The target is a DUF2147 domain-containing protein from Alphaproteobacteria.

Target sequence: MKMRRLRTPAATVLASLACFIVAAGRLSAAPGAQVVEIKGEIIDTWCYLSGVMGGPDAVVGSAHHTCALWCAAGGIPVGVKAEDGTVYMVLKVKGEDPLAQTDTIMELQSDSIVAKGQHYVRDGVNYLVVADVISNEGITNRNHEDFGVVPGFAIPEKK

Starting nanobody, numbered sequentially rather than by an antibody scheme: EVQLLESGGGEVQPGGSLRLSCAASGFILIFSRMSWYRQAPGKQREWVSVISFSGKTEYAESVKGRFTISRDNAKNTLYLQMSSLRAEDTAVYYCVRTIRRKINSDDYYIFYWGQGTLVTVKP

This is the structural model for those sequences.
């Protein structure tokens, strides 16, 4: 690991090196979640991950917004695609269960947001439980200008 | 471009009924948070009703039980069924699309307004 805060019994001896990134011998994965803030775009995980409707740059943003709405209404999970390209599978937003409280998820489709929540990793997959949407700037990726609308439904207005 | 065109206003006697329509274009209405607002002469605009993405509805207390908000997906149209109308319901009624945004955890809203349709309830 080069990952977690690490404290050792020898940490006092190395106090003069306290500017170190935490390190250790065998490092255990942190149990449970870490609280994170993620800036990214809400994406349709079916089309983004499968490529069924096109390449990754075409199945996001305003080009894909209408399909993202239909997929979310059908219960397809959303993800957050962070600016560094990391994709987080979203499990909950603000305590809302996808079956019980879908209005929040529907209003976020394709939007650029800052989400605060708990991050989990299992089997190489990033998961996010969003506790709060700190910012929502709307659809900032207006890629329909490059790729058209996929599929050909009306483009959302951002005023 | 987003357009909202209200119709169905007119004169009616107290206790009467009207159905307002709002034809929407430039977006998919059923995936939008849609509202009715009204403005009586000399008054501020006031919220009347809302229908959310999931179809949940809410009403201002002054109209609850008398007004029904609904929508038609095939026609991309919002409705307000008004019944048991009173003189105080006289107003210009507006169809409104609202979009929720956040800055630093604070909500704010972007509003798209229709032209309005006049409802007059005779005294």
């Amino acid at each position: 690991m080069k990952m977690r805060r690490l404290r050792t019994p020898a940490a006092t001896v190395l106090a003069s090196l306290a500017c170190f990134i935490v390190a250790a011998g065998r490092l255990s994965a942190a149990p449970g979640a870490q609280v994170v803030e993620i800036k990214g775009e809400i994406i349709d995980t079916w089309c983004y991950l499968s490529g069924v409707m096109g390449g990754p740059d075409a199945v996001v943003g305003s080009a894909h917004h209408t399909c993202a709405l239909w997929c979310a209404a059908g219960g397809i999970p959303v993800g957050v695609k962070a600016e560094d390209g990391t994709v987080y599978m979203v499990l909950k937003v603000k305590g809302e269960d996808p079956l019980a409280q879908t209005d929040t998820i529907m209003e976020l489709q394709s939007d650029s947001i800052v989400a605060k929540g708990q991050h989990y990793v299992r089997d190489g997959v990033n998961y996010l439980v969003v506790a709060d949407v700190i910012s929502n700037e709307g659809i900032t990726n207006r890629n329909h200008e490059d790729f058209g609308v996929v599929p050909g439904f009306a483009i959302p207005e951002k005023k | 471009e987003v357009q909202l065109l209200e119709s169905g206003g007119g004169e009616v006697q107290p206790g009467g009924s009207l159905r307002l329509s709002c034809a929407a274009s430039g977006f998919i209405l059923i995936f939008s948070r849609m509202s009715w607002y009204r403005q009586a002469p000399g008054k501020q605009r006031e919220w009347v009703s809302v229908i959310s993405f999931s179809g949940k509805t809410e009403y201002a207390e002054s109209v609850k039980g008398r007004f029904t908000i609904s929508r038609d997906n095939a026609k991309n149209t919002l409705y307000l069924q008004m019944s048991s109308l009173r003189a105080e319901d006289t107003a210009v009624y507006y169809c409104v699309r609202t979009i929720r945004r956040k800055i630093n955890s604070d909500d704010y809203y972007i509003f798209y307004w229709g032209q309005g349709t006049l409802v007059t309830v005779k005294p």

All structures and shifts in binding described here were predicted by computation, and none was measured.

## Step 1: I28A

With the starting nanobody as the reference, I28A made predicted affinity fall sharply. Ile28 in CDR1 had only grazed target Thr66 and Trp70, yet the alanine variant could not be placed reliably on the target. Such light contacts did not explain so large a loss.

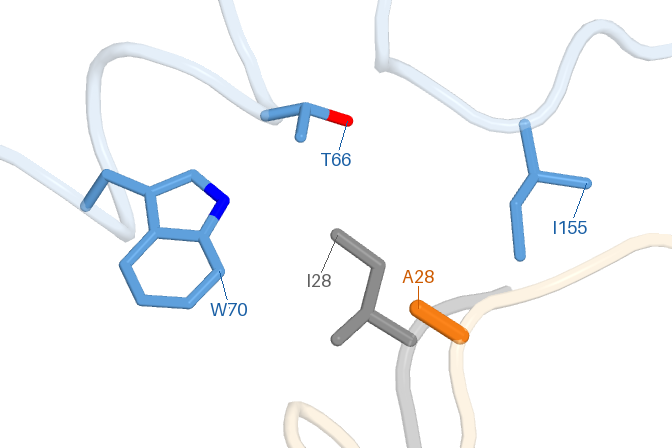
I28A near target Thr66, Trp70 and Ile155, with the old side chain gray, the new one orange and target residues blue. Only one of the repeated predictions is pictured each time, with dashes for its possible hydrogen bonds; a bond that most other predictions lack is treated as absent in the text.

## Step 2: F31Y+R101Y

F31Y+R101Y ranked far worse than the reference. Phe31 in CDR1 had rested against a hydrophobic patch of target Leu69, Trp70, Ala73 and Met106. Arg101 in CDR3 had formed a salt bridge with target Asp111 and lain along Asn136, Glu137 and Gly138. No dependable complex emerged; a hydroxyl in the nonpolar patch, the lost charge or both could have been responsible.

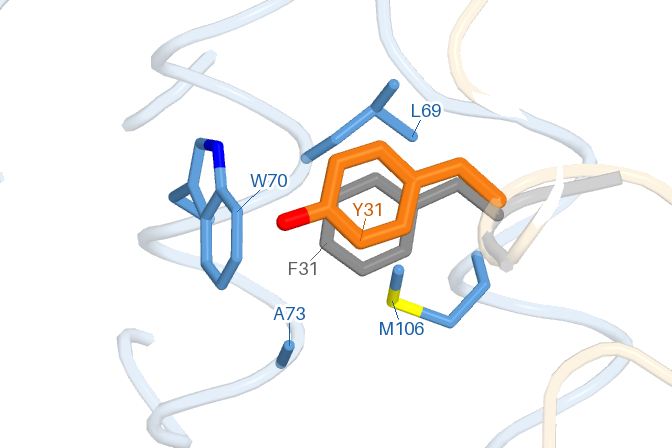
F31Y laid onto the reference pose, beside target Leu69, Trp70, Ala73 and Met106.

## Step 3: F31Y+R100S+R101G

Predicted affinity decreased steeply with F31Y+R100S+R101G. Besides adding the same hydroxyl, this removed the CDR3 arginines that had paired with target Glu107 and Asp111. The binding mode became uncertain, and the effects of the three changes could not be separated.

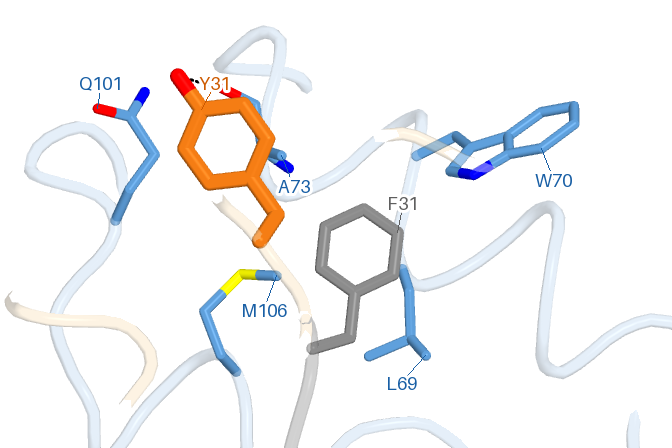
F31Y with target Leu69, Trp70, Ala73, Gln101 and Met106.

## Step 4: S52R

S52R was predicted to improve binding, and the variant became the reference. Ser52 in CDR2 had hydrogen-bonded to target Asp103. Arginine lay against that residue and reached target Glu107 to form a salt bridge. The nanobody shifted, and its Arg100 lost its own bridge to Glu107, suggesting that this carboxylate was better served from position 52.

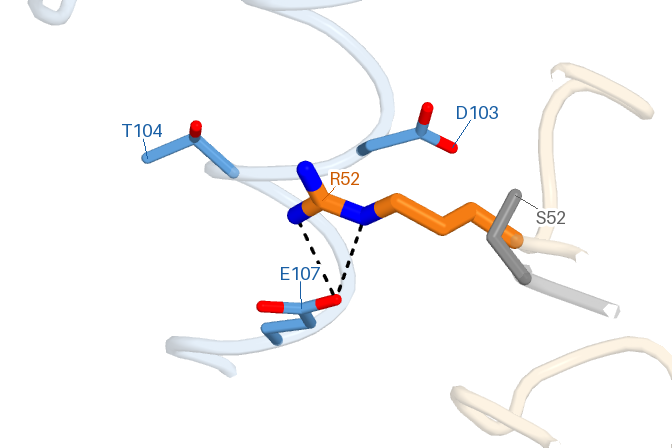
S52R beside target Asp103, Thr104 and Glu107.

## Step 5: F53V+S105G

The pair F53V+S105G ranked worse. In CDR2, valine kept Phe53's backbone hydrogen bond to target Asp103 and its contact with Met106, but lost those with Ala73 and Thr102. In CDR3, glycine lost Ser105's backbone hydrogen bond to target Ile134. The pose moved, and binder Ser54 left target Leu99. Reduced hydrophobic coverage or a looser loop may have contributed.

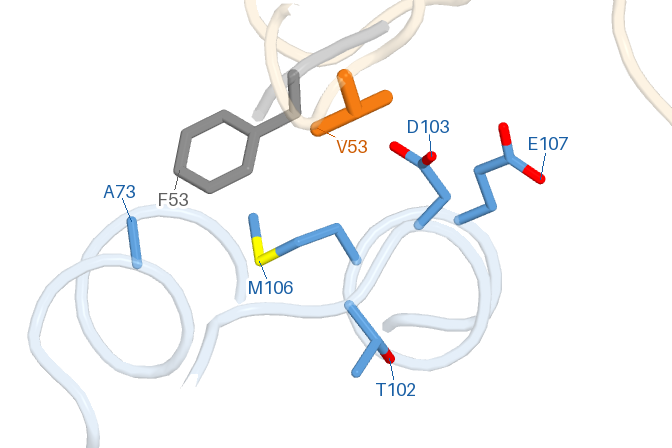
F53V among target Ala73, Thr102, Asp103 and Met106.

## Step 6: S105N+D107P

Predicted affinity rose with S105N+D107P, and both changes were carried forward. Asn105 kept serine's backbone bond to target Ile134 and also packed against it. In the adjusted pose, binder Asn104 gained a backbone hydrogen bond to target Ser135, while binder Lys102 lost its packing there. Neither residue at binder position 107 touched the target consistently, though proline may have helped by stiffening CDR3.

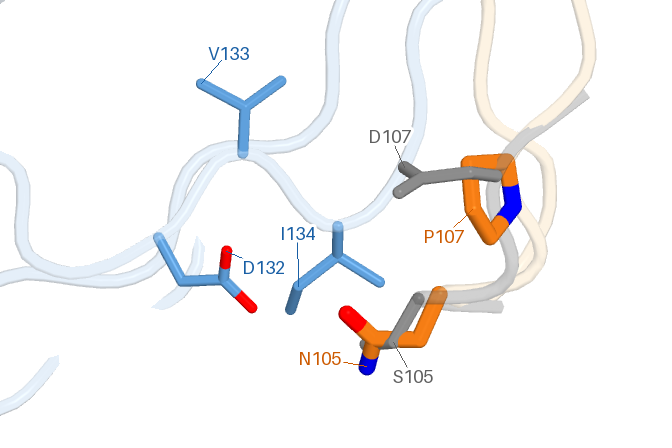
S105N+D107P with target Asp132, Val133 and Ile134.

## Step 7: R33N

R33N was predicted to impair binding severely. Arg33 in CDR1 had only brushed target Glu107, whereas asparagine hydrogen-bonded to it, so the contacts did not account for the result. Losing a positive charge near an acidic surface may have outweighed the new bond.

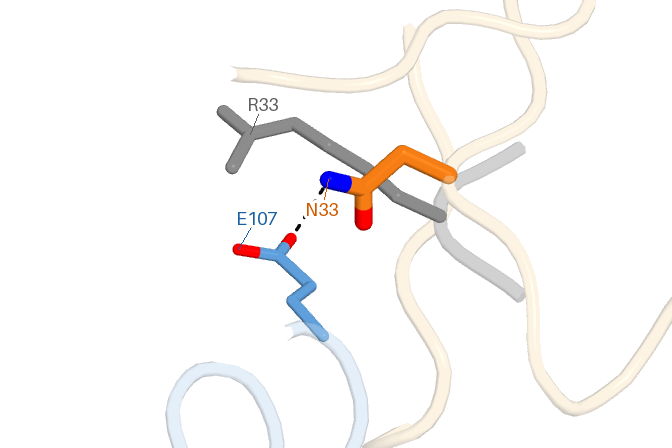
R33N next to target Glu107.

## Step 8: N105I

With N105I, the design ranked far worse. Isoleucine preserved the backbone bond to target Ile134 but, despite being hydrophobic, lost asparagine's packing against it. Binder Arg101 also lost contact with target Glu137, and binder Asn104 its bond to target Ser135. The branched side chain may have disturbed how CDR3 lay along this strand.

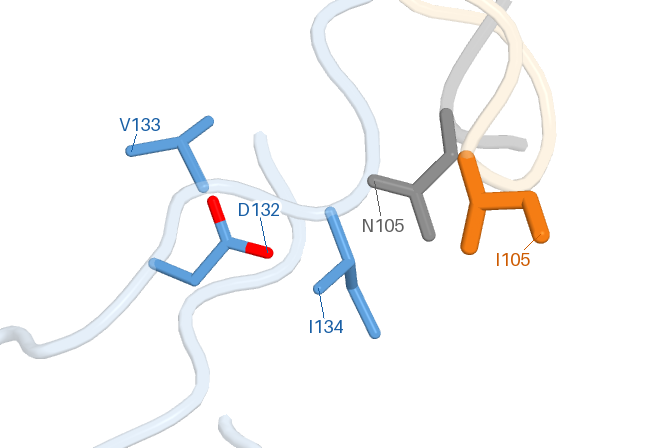
N105I alongside target Asp132, Val133 and Ile134.

## Step 9: T98V+R100E+N105R

T98V+R100E+N105R increased predicted affinity and gave the new reference. Arg105 retained asparagine's contacts with target Ile134 and added a salt bridge to Asp132, despite the target's positive Lys116 nearby. Binder position 98 made no lasting contact before or after. Arg100 had skimmed target Asn136, while Glu100 sat near the like-charged target Glu107.

Elsewhere, binder Arg33 settled against Glu107, and binder Lys102 exchanged its Asp132 bridge and Ile134 packing for contact with target Ser135. Arg105 was a plausible source of the gain, but no change was tested alone.

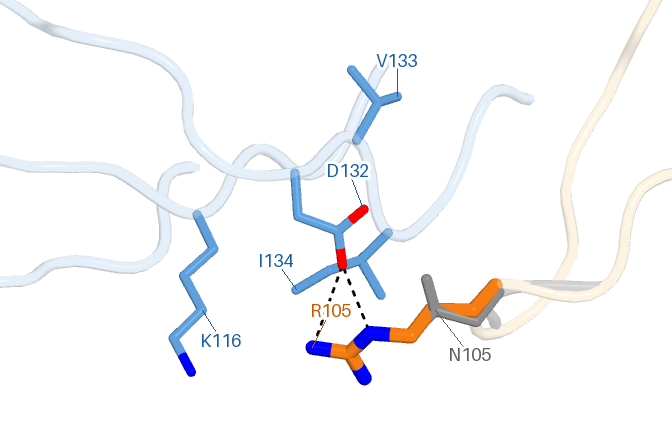
N105R with target Lys116, Asp132, Val133 and Ile134.

## Step 10: F53N

Predicted affinity fell a long way with F53N. Phe53 had covered target Ala73 and Met106 and made a backbone hydrogen bond to Asp103. The variant had no reliable placement, consistent with a small polar amide being a poor substitute for a ring on this nonpolar surface.

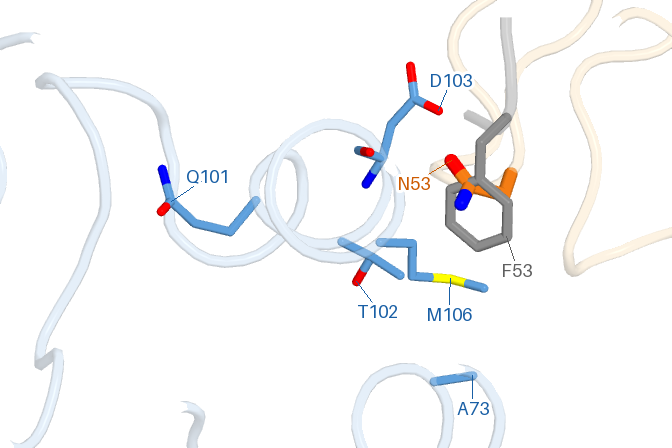
F53N near target Ala73, Asp103 and Met106.

## Step 11: F53R+R105K

F53R+R105K ranked much worse and yielded no trustworthy pose. It put a charge where Phe53 had met target Ala73 and Met106, and shortened the side chain that had reached target Asp132. Step 10 made the lost ring a likely cause, although a cost from lysine could not be excluded.

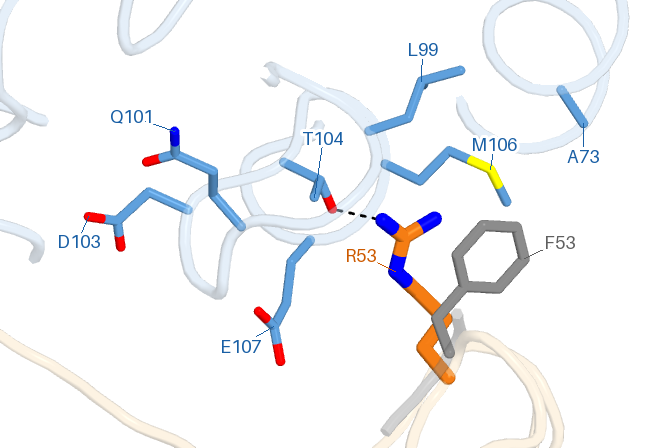
F53R amid target residues including Ala73, Asp103, Met106 and Glu107.

## Step 12: R52I+I103K+R105G

Together, R52I+I103K+R105G decreased predicted affinity. Ile52 still touched target Asp103 but could not bridge to Glu107, against which binder Arg33 also stopped packing. Gly105 kept only the backbone bond to target Ile134. Binder position 103 stayed at the fringe of target Ile134 and Ser135. Binder Lys102 took over the Asp132 bridge and Ile134 packing, perhaps cushioning the loss of the arginines.

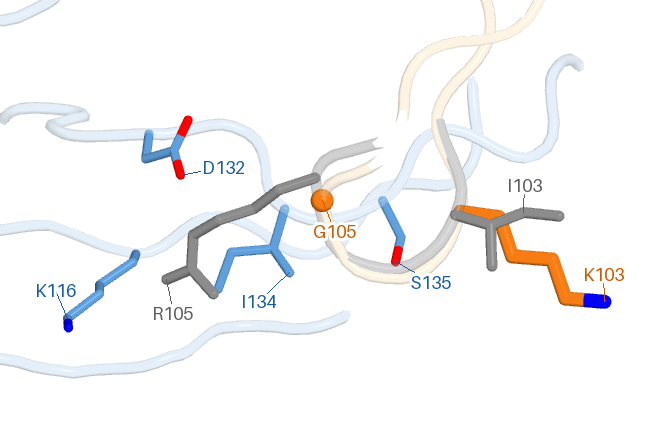
R105G+I103K with target Lys116, Asp132, Ile134 and Ser135.

## Step 13: R52H+S54A

R52H+S54A was predicted to impair binding greatly. His52 hydrogen-bonded to target Asp103 but lacked arginine's bridge to Glu107. Ala54 lost both the backbone and side-chain bonds from serine to Asp103 and merely grazed target Gln101. As the pose shifted, binder Phe53 gained packing against Asp103, but Arg33 lost its packing on target Glu107 and Arg105 its bridge to target Asp132. Either change could have unsettled this polar network.

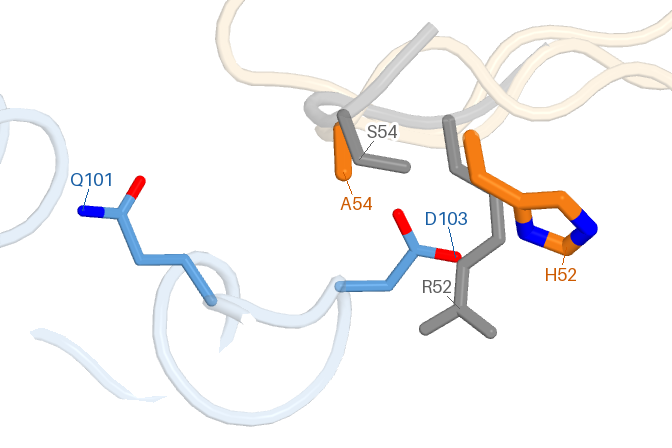
R52H+S54A near target Gln101 and Asp103, with the old binder laid onto the new pose.

## Step 14: R101T+R105W

A large fall in predicted affinity followed R101T+R105W. The two arginines had paired with target Asp111 and Asp132, and neither replacement carried a charge. No credible pose was obtained, possibly because CDR3 had lost both electrostatic anchors.

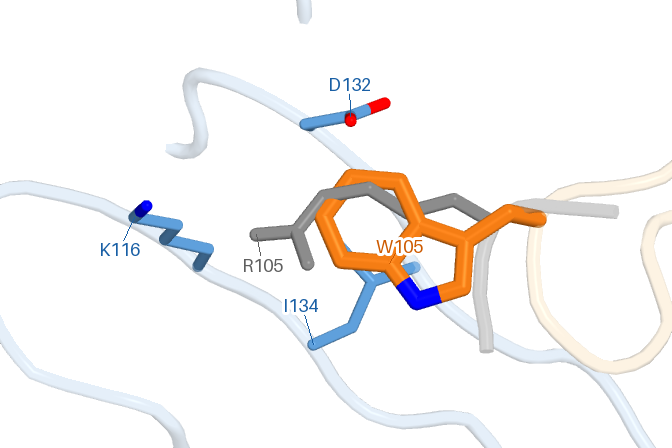
R105W beside target Lys116, Asp132 and Ile134.

## Step 15: F31M+R101Q

The F31M+R101Q variant ranked far worse. Methionine kept Phe31's contacts with target Leu69, Trp70 and Met106 but missed Ala73. Glutamine still lay along target Asn136 and Glu137 but lacked Arg101's Gly138 contact and Asp111 bridge. Partial packing appeared insufficient, though the costs of ring and charge remained entangled.

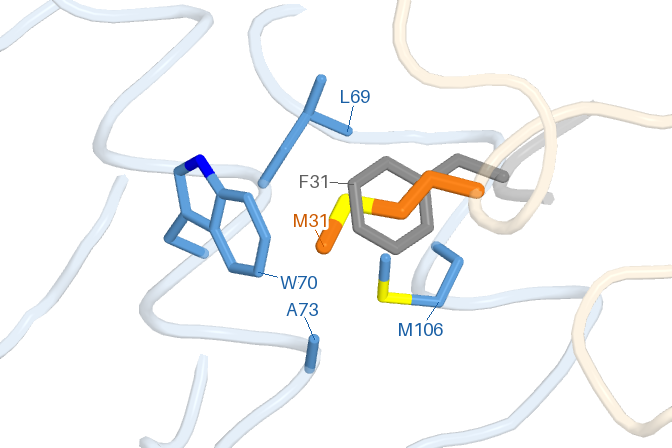
F31M against target Leu69, Trp70, Ala73 and Met106.

## The best-ranked design

The reference from step 9 was best overall and ranked far better than the start, from which it differed by S52R+T98V+R100E+S105R+D107P. Its interface was modelled with confidence.

Final sequence: EVQLLESGGGEVQPGGSLRLSCAASGFILIFSRMSWYRQAPGKQREWVSVIRFSGKTEYAESVKGRFTISRDNAKNTLYLQMSSLRAEDTAVYYCVRVIERKINRDPYYIFYWGQGTLVTVKP

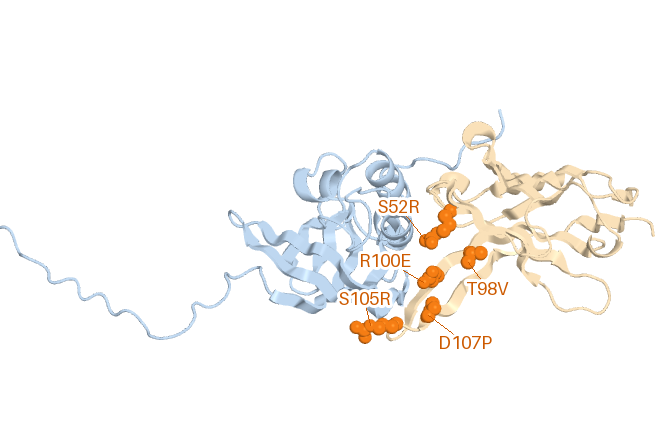
The final complex, with the target pale blue, the binder pale orange and side chains that differ from the start as orange spheres.

## What this target wants from a binder

On the target's helices, the predictions favored hydrophobic binder residues: Ile28 against Trp70, Phe31 across Leu69, Trp70, Ala73 and Met106, and Phe53 over Ala73 and Met106. Single changes supported positions 28 and 53, whereas Phe31 was only changed in combination. For the neighboring acidic residues, they favored binder Arg33 and Arg52, both bridged to target Glu107 in the final model, and Ser54 hydrogen-bonded to target Asp103.

Along the target's strand, the preferred CDR3 paired its backbone at positions 102, 104 and 105 with target Asn136 and Ile134. Binder Arg101 and Arg105 added salt bridges to target Asp111 and Asp132. The binder's Val98, Glu100 and Pro107 arrived alongside other changes, so their own value stayed unknown.

The predictions disfavored alanine at binder position 28, polar or charged replacements for Phe53, isoleucine at 105, and variants lacking the arginines at 33, 52 or 101. Swapping arginine for a neutral hydrogen-bonding residue beside the target's acidic patch ranked poorly even when the new bond formed.